A nanobody against a RelE/ParE family toxin

An aspartate in one of the target's strands is approached by a nanobody in several ways at once: an arginine pairs with its charge, a tyrosine offers it a hydrogen bond, and a tryptophan lies against it. The target is a RelE/ParE family toxin from a type II toxin-antitoxin system of Actinomycetes, and the sequence shown may be only one domain of it. All structures and outcomes here are computed, so experiments could tell a different story about binding.

The target sequence: MRDYQTVLTAAALRSLRSVPPRVAEPLVAFIFGSLADAPRRRGKPLQRELEGRWSARRGDYRIVYRLDEDTKTMCLLKIDHRADMYRPR

The starting nanobody: DVQLQASGGGSVQAGGSLRLSCVASQNISSFDYMGWYRQVPGSQRERVALISSVSTYYAGSVEGRFTISRDNAKNSIYLQMNNLKPEDSAVYYCRAWTISGYWGQGTQVTVSS

The two are predicted to dock like this:
């Protein structure tokens, strides 16, 4: 069974560019390595209207993606920093 | 329902070039990615090239020889295939994907030595 091929969306690329460089490099290594090798095991499926989307955590970051299982393709949708960046709401 | 029409296949001698086209029935900016896959009888479809608005991927066997591109105004993606080899002979399929995936009908590429 081959690893998933990763594809970036524009939103995912913008998210990644906002990550500090020291953190971005190991985060990219995780995304294109361990996560792409086993995206179903390393992440969790999201619910309701987000069904079909997945999320995985690496440090203070949450990676949101979808899986095209017919072609083993992982489509990166965005990368979020933990919610403490969204205070006060 | 999304329809994909692939064209541009044909017969060519080794070392030659072909350009495949895939026209979508809707705005291709609505897809997360599109791509080209190929299949020989009795084998699984294999990835050839993928494209999003910000990234591309190529299979190692075609890197440097094939170029994927997109034209939003024409709702199309293309595959420029240079320095073709007999091993590139296959039916080439276009795929578009967002929540669900869509396949084109395929176009035959035959490379003779």
């Amino acid at each position: 069974m081959r690893d998933y091929q990763t594809v970036l969306t524009a939103a995912a690329l913008r998210s990644l560019r906002s990550v500090p460089p020291r953190v971005a490099e190991p985060l990219v290594a995780f995304i294109f390595g361990s996560l792409a090798d086993a995206p179903r095991r390393r992440g969790k499926p999201l619910q309701r209207e987000l069904e079909g989307r997945w999320s995985a955590r690496r440090g203070d970051y949450r990676i949101v993606y979808r899986l095209d299982e017919d072609t083993k393709t992982m489509c990166l949708l965005k990368i979020d920093h933990r919610a403490d960046m969204y205070r006060p709401r | 329902d999304v329809q994909l029409q692939a064209s541009g296949g044909g017969s060519v001698q080794a070392g030659g070039s072909l350009r495949l086209s895939c026209v979508a029935s809707q705005n291709i900016s609505s897809f997360d990615y599109m791509g080209w896959y190929r299949q020989v009888p009795g084998s699984q479809r294999e990835r050839v090239a993928l494209i999003s608005s910000v990234s591309t991927y190529y299979a190692g066997s075609v890197e440097g020889r094939f170029t994927i591109s997109r034209d939003n105004a024409k709702n199309s993606i293309y595959l420029q295939m240079n320095n073709l080899k007999p091993e590139d002979s296959a039916v080439y399929y276009c795929r578009a994907w967002t929540i669900s995936g869509y396949w084109g009908q395929g176009t035959q590429v035959t490379v003779s030595s």

Numbering runs sequentially along each chain and follows no antibody scheme. The aspartate is the target's Asp68, part of a site that takes in strand residues 5 to 8 and 66 to 68, the loop at Asp70 and Thr71, a further strand bearing Thr73 and Cys75, and helical Ala10 and Leu13. Each step edits the nanobody and is compared with the parent sequence, the best design up to that point.

Step 1 makes Y33L in CDR1 and S55A in CDR2. Tyr33 rests against the target's Val7, Asp68 and Thr73 and hydrogen bonds to Asp68 and Thr71, while Ser55 bonds to the backbone of its Leu8. The result is a large predicted loss, with no reliable placement of the nanobody. Both edits remove a bonding hydroxyl, so either could be responsible.

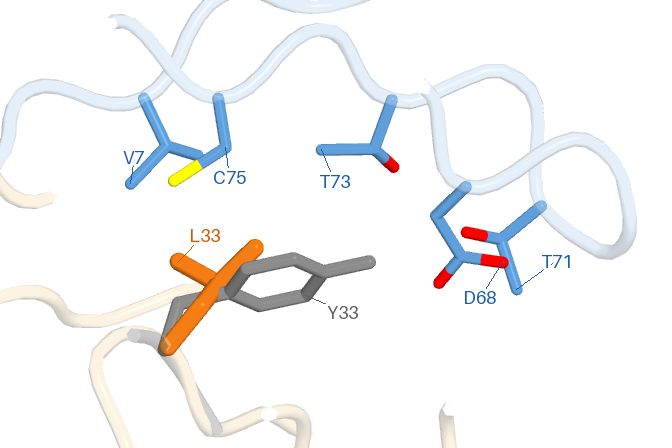
Y33L, overlaid on the parent's pose, with the old side chain gray, the new one orange and the target's Val7, Asp68, Thr71 and Thr73 blue. In every panel, a dashed line is a polar contact in that particular model; the description keeps to bonds found in a majority of the models.

Step 2 combines L50R, S52K and Y57G in CDR2. Leu50 covers the target's Gln5 and Val7, Ser52 bonds to its Leu8 backbone, and Tyr57 leans on its Gln5. A large predicted loss follows, and the binding arrangement becomes uncertain. Long, charged side chains may be hard to fit against this strand, though losing the tyrosine ring could matter too.

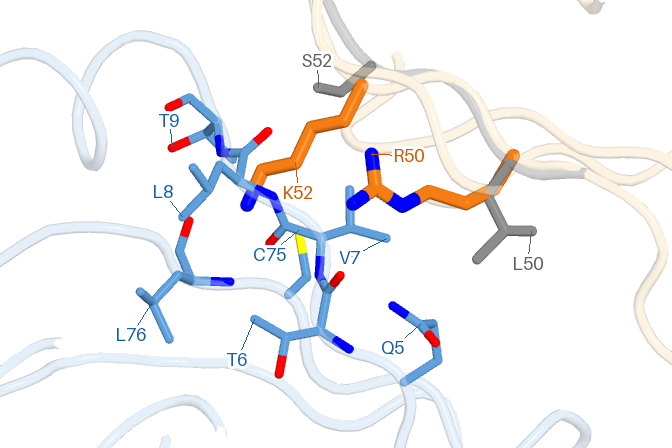
L50R and S52K, superimposed on the parent's pose, beside the target's Gln5, Val7 and Leu8.

Step 3 pairs V54S in CDR2 with W97F in CDR3. Val54 touches the target's Leu8, Thr9, Ala10 and Leu13, and Trp97 lies along its Arg66, Leu67 and Asp68. The predicted loss is large and leaves no trustworthy complex. Both edits shed nonpolar surface, but their effects cannot be separated here.

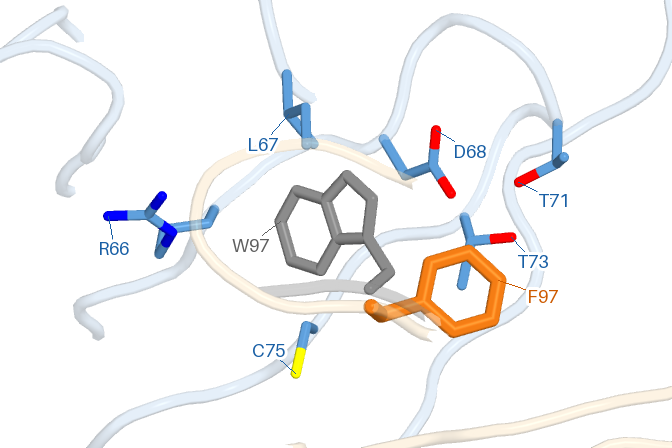
W97F, set on the parent's pose, with the target's Arg66, Leu67 and Asp68.

Step 4 introduces S53R and Y57K, where Ser53 of CDR2 only grazes the target's Ala10 and Tyr57 meets its Gln5. This brings a large predicted loss, with the nanobody's position unresolved. The added positive charge or the missing ring might account for it.

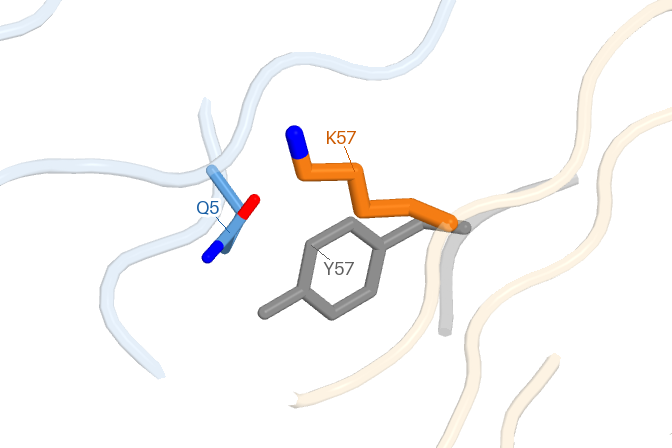
Y57K next to the target's Gln5.

Step 5 is Y57W alone, enlarging the ring that rests on the target's Gln5. The outcome is a predicted loss. Trp57 keeps that contact and adds a hydrogen bond to Gln5, and the nanobody's Tyr33 reaches the target's Cys75, but Ser55 lets go of the Leu8 backbone. The bulkier ring may unsettle CDR2 enough to outweigh the new contacts.

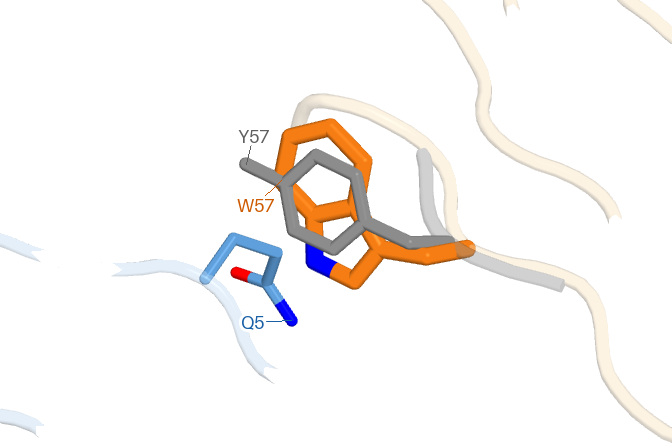
Y57W and the target's Gln5.

Step 6 makes D32R, reversing the charge of a CDR1 residue that sits against the target's Cys75. There is a large predicted loss, and no dependable pose emerges. The target's Arg66 is nearby, so repulsion is a plausible cause, as is the greater length of arginine.

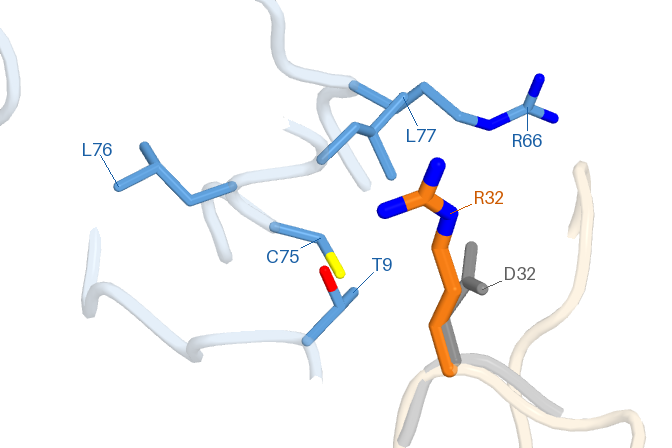
D32R, overlaid on the parent's pose, near the target's Arg66, Cys75 and Leu77.

Step 7 joins S52I to Y57W, replacing the serine bonded to the target's Leu8 backbone and the tyrosine on its Gln5. The pair gives a large predicted loss and an uncertain complex. Since Y57W alone costs less, isoleucine appears to add to the damage, perhaps because it is bulkier than serine and has no hydroxyl for the backbone.

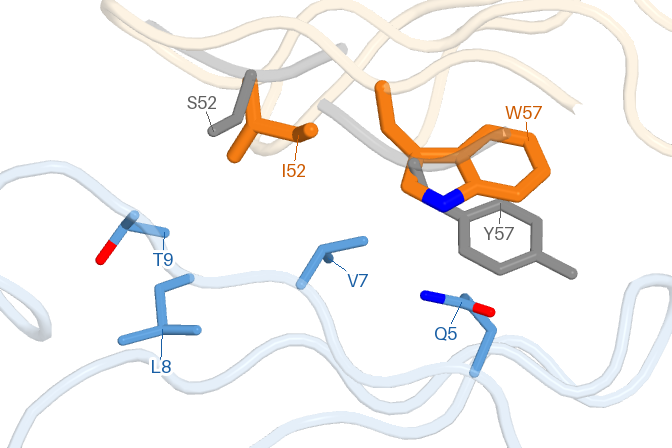
S52I and Y57W alongside the target's Gln5, Val7 and Leu8.

Step 8 makes D32L, V54R and Y57F. Asp32 contacts the target's Cys75, Val54 its stretch from Leu8 to Leu13, and Tyr57 its Gln5. The predicted loss is large, without a credible docking arrangement. An acid is removed and a base added, which might be unwelcome on an arginine-rich target, but no single edit can be blamed.

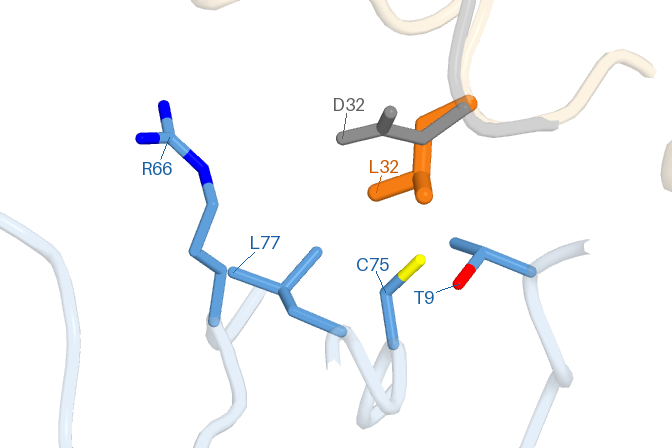
D32L, superimposed on the parent's pose, with the target's Thr9, Arg66 and Cys75.

Step 9 is T98A, at a CDR3 threonine that just brushes the target's Arg66. It produces a predicted loss. The backbone of Ala98 now hydrogen bonds to Arg66, so the contacts do not explain the result.

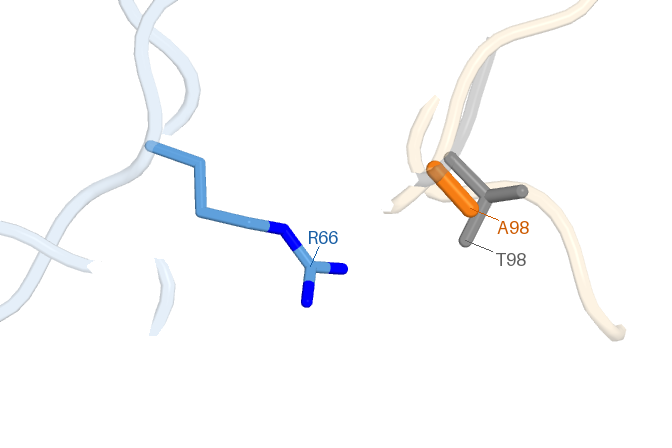
T98A beside the target's Arg66.

Step 10 couples D32Y with S53N, changing the aspartate on the target's Cys75 and the serine at the fringe of its Ala10. A large predicted loss results, and the nanobody cannot be placed with confidence. The tyrosine may crowd the site or the acid may be missed, although Asn53 could also contribute.

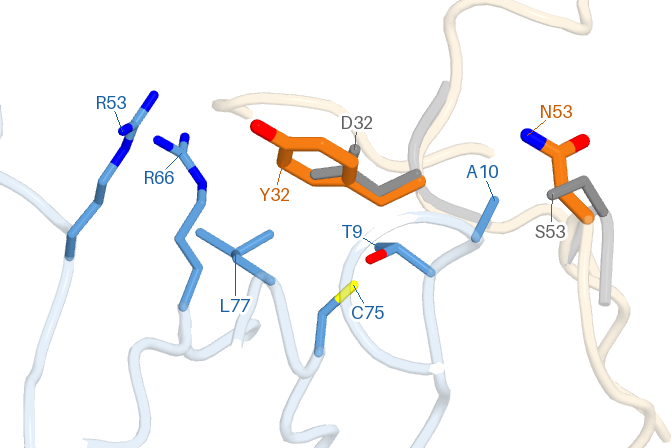
D32Y and S53N, set on the parent's pose, among the target's Thr9, Ala10, Arg66 and Cys75.

Step 11 makes T98G, removing the side chain that lightly touches the target's Arg66. This is a predicted gain, and the variant becomes the parent sequence. Gly98 bonds to Arg66 through its backbone, but so does Ala98, so that bond cannot be the whole reason. Glycine may let CDR3 take a shape that is less accessible to alanine or threonine.

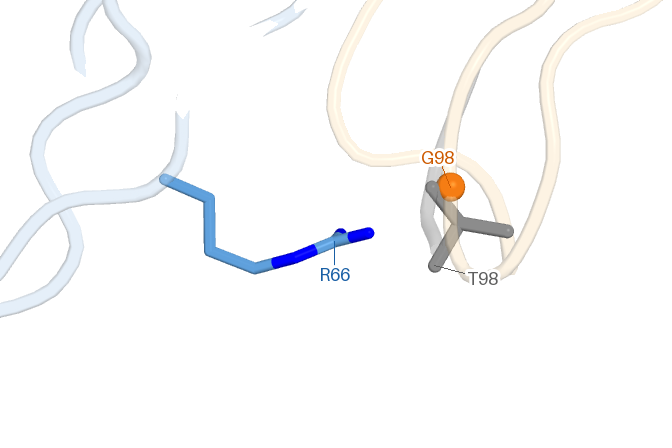
T98G beside the target's Arg66.

Step 12 is W97F alone. In the new parent sequence, Trp97 spans the target's Arg66, Leu67, Asp68 and Cys75. The edit causes a large predicted loss, with no well-defined pose. In this setting, with flexible Gly98 next door, the smaller ring may not be enough to hold the loop against the target.

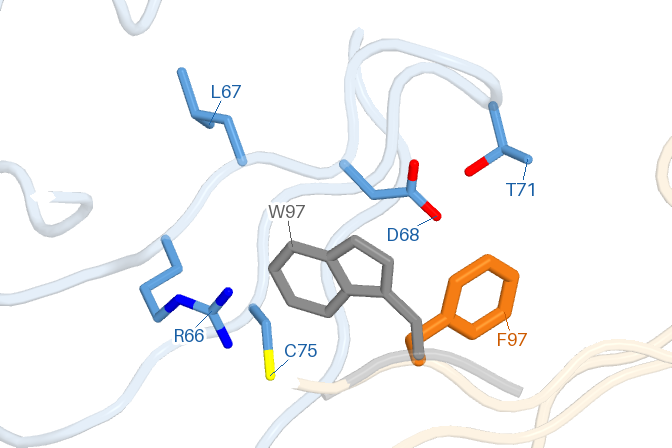
W97F, overlaid on the parent's pose, with the target's Arg66, Leu67, Asp68 and Cys75.

Step 13 makes Y33H. Tyr33 at this point lies against the target's Asp68 and Thr73 and hydrogen bonds to both, as well as to Thr71. The outcome is a predicted loss. His33 touches Val7 and Thr73 but makes none of those bonds, and the nanobody's Ile99 loses a backbone bond to the target's Arg66. Histidine is probably too short to reach the polar groups that the tyrosine hydroxyl serves.

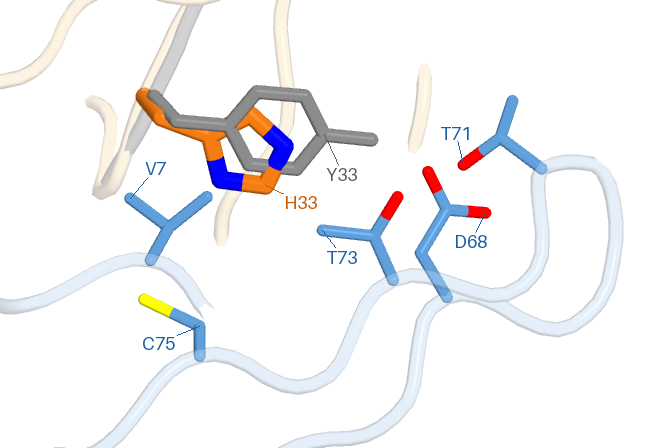
Y33H among the target's Val7, Asp68, Thr71 and Thr73.

Step 14 combines S52T and Y57F, at the serine bonded to the target's Leu8 backbone and the tyrosine on its Gln5. A predicted gain follows, and both edits enter the parent sequence. Thr52 keeps the backbone bond and adds close contact with Val7 and Leu8, while Phe57 stays on Gln5. Threonine offers a methyl group without giving up the hydroxyl, as isoleucine does, but this step cannot divide the credit between its edits.

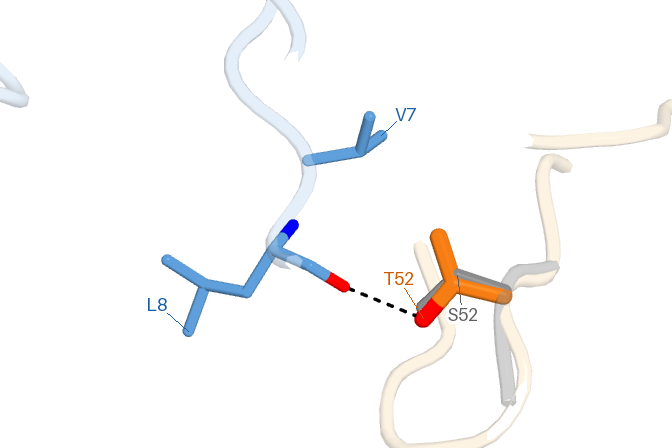
S52T against the target's Val7 and Leu8.

Step 15 makes F57Y, W97F and G98S. Phe57 rests on the target's Gln5, Trp97 on its Arg66, Leu67 and Asp68, and Gly98 bonds to Arg66 through the backbone. Together they give a predicted gain, and all three are carried forward. The restored Tyr57 now lies on Val7 and bonds to the Leu8 backbone. Phe97 covers the tryptophan's partners plus Cys75, which Tyr33 also reaches, while Ser98 only skims Arg66. The contrast with step 12 suggests that phenylalanine depends on its surroundings, perhaps a less flexible residue 98 or a more firmly seated CDR2.

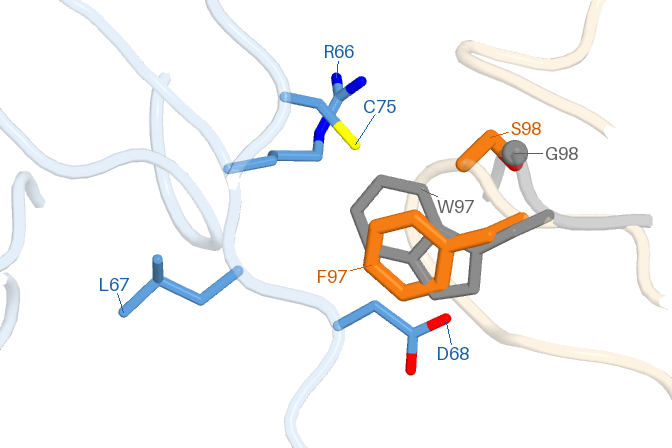
W97F and G98S with the target's Arg66, Leu67, Asp68 and Cys75.

Step 16 introduces D32S, L50Y and S55A. Asp32 now forms a salt bridge with the target's Arg66 besides touching Cys75, Leu50 sits on its Val7, and Ser55 bonds to its Leu8 backbone. The predicted loss is large, and the pose becomes unreliable. Removing the charge, removing the hydroxyl or forcing a ring against Val7 could each play a part.

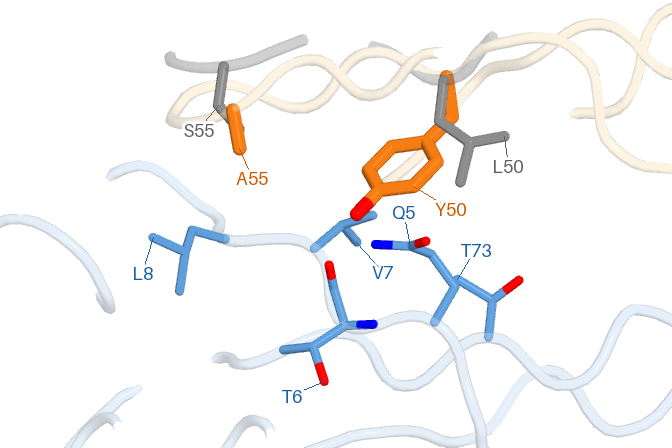
L50Y and S55A, superimposed on the parent's pose, near the target's Gln5, Val7 and Leu8.

Step 17 makes V54E and F97E. Val54 contacts the target's Thr9, Ala10 and Leu13, and Phe97 its Arg66, Leu67, Asp68 and Cys75. The result is a large predicted loss, even though Glu54 forms a salt bridge with the target's Arg17 and Glu97 with its Arg66. Glu97 also comes close to the like-charged Asp68, and despite some new contacts elsewhere, Tyr33 loses its packing against Asp68 and its bonds to Thr71 and Thr73. The ion pairs apparently cannot repay the lost ring and the disturbed center of the interface.

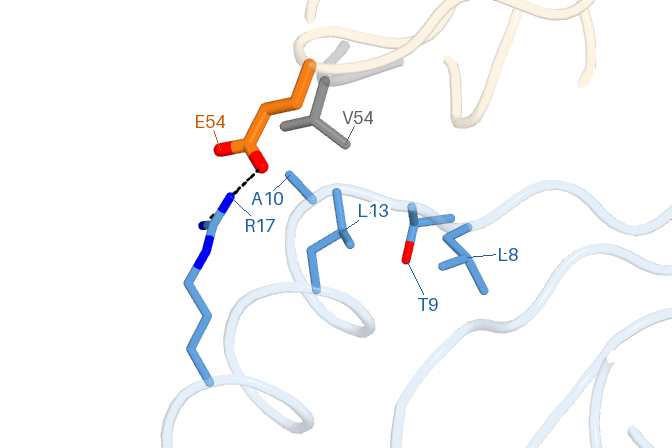
V54E with the target's Ala10, Leu13 and Arg17.

Step 18 is V54A, trimming the valine that meets the target's Thr9, Ala10 and Leu13. Predicted binding is essentially unchanged, and the parent sequence stays. Ala54 touches only Ala10. The nanobody's Ser53 gains a bond to the Ala10 backbone, while its Arg47 and Ser55 lose theirs to the backbones of the target's Lys72 and Leu8. The valine's extra contacts seem dispensable, or else the rearrangement makes up for them.

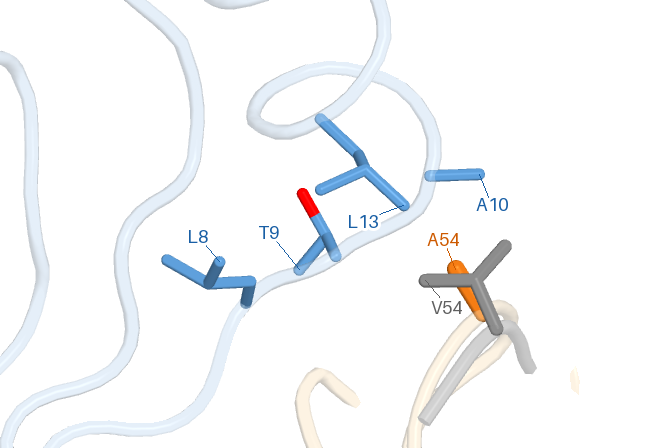
V54A near the target's Thr9, Ala10 and Leu13.

The best design is the one from step 15, which differs from the start by S52T, W97F and T98S. It represents a large predicted gain over the starting nanobody, and its interface is modelled with confidence.

The final sequence: DVQLQASGGGSVQAGGSLRLSCVASQNISSFDYMGWYRQVPGSQRERVALITSVSTYYAGSVEGRFTISRDNAKNSIYLQMNNLKPEDSAVYYCRAFSISGYWGQGTQVTVSS

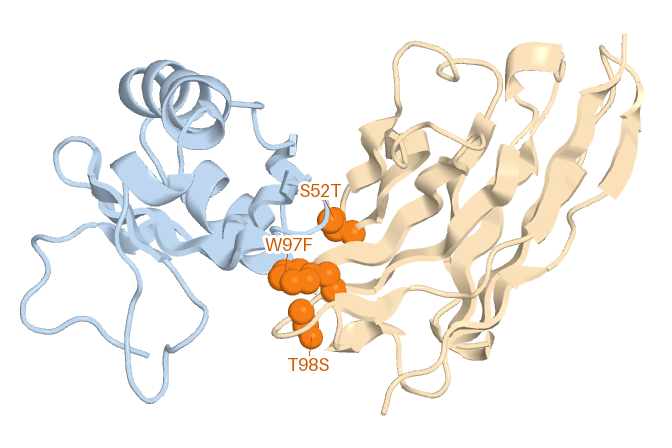
The final complex, with the target pale blue, the nanobody pale orange and the side chains that differ from the start as orange spheres.

The predictions favor a binder that meets the target's Asp68, Thr71 and Thr73 with a tyrosine at position 33, and its Arg66 with an aspartate at 32. Position 97 calls for an aromatic ring across Arg66 to Asp68, with phenylalanine favored only alongside Thr52, Tyr57 and Ser98. Small residues can serve at 98, though not interchangeably, since alanine fares worse than threonine. The nanobody's Arg95 pairs with the target's Asp68 and Asp70, and framework residues Tyr37, Arg47 and Trp103 gather around its Thr71, but no step tests them.

Along the target's Val7 and Leu8, the predictions favor modest nonpolar contact and hydroxyls that can reach the backbone, as supplied by Leu50, Thr52, Ser55 and Tyr57. Position 54 accepts valine or alanine. They disfavor arginine at 32, histidine at 33 and tryptophan at 57 and, on the weaker evidence of combined edits, long charged residues in CDR2, isoleucine at 52 and an acid at 97, close to the target's Asp68.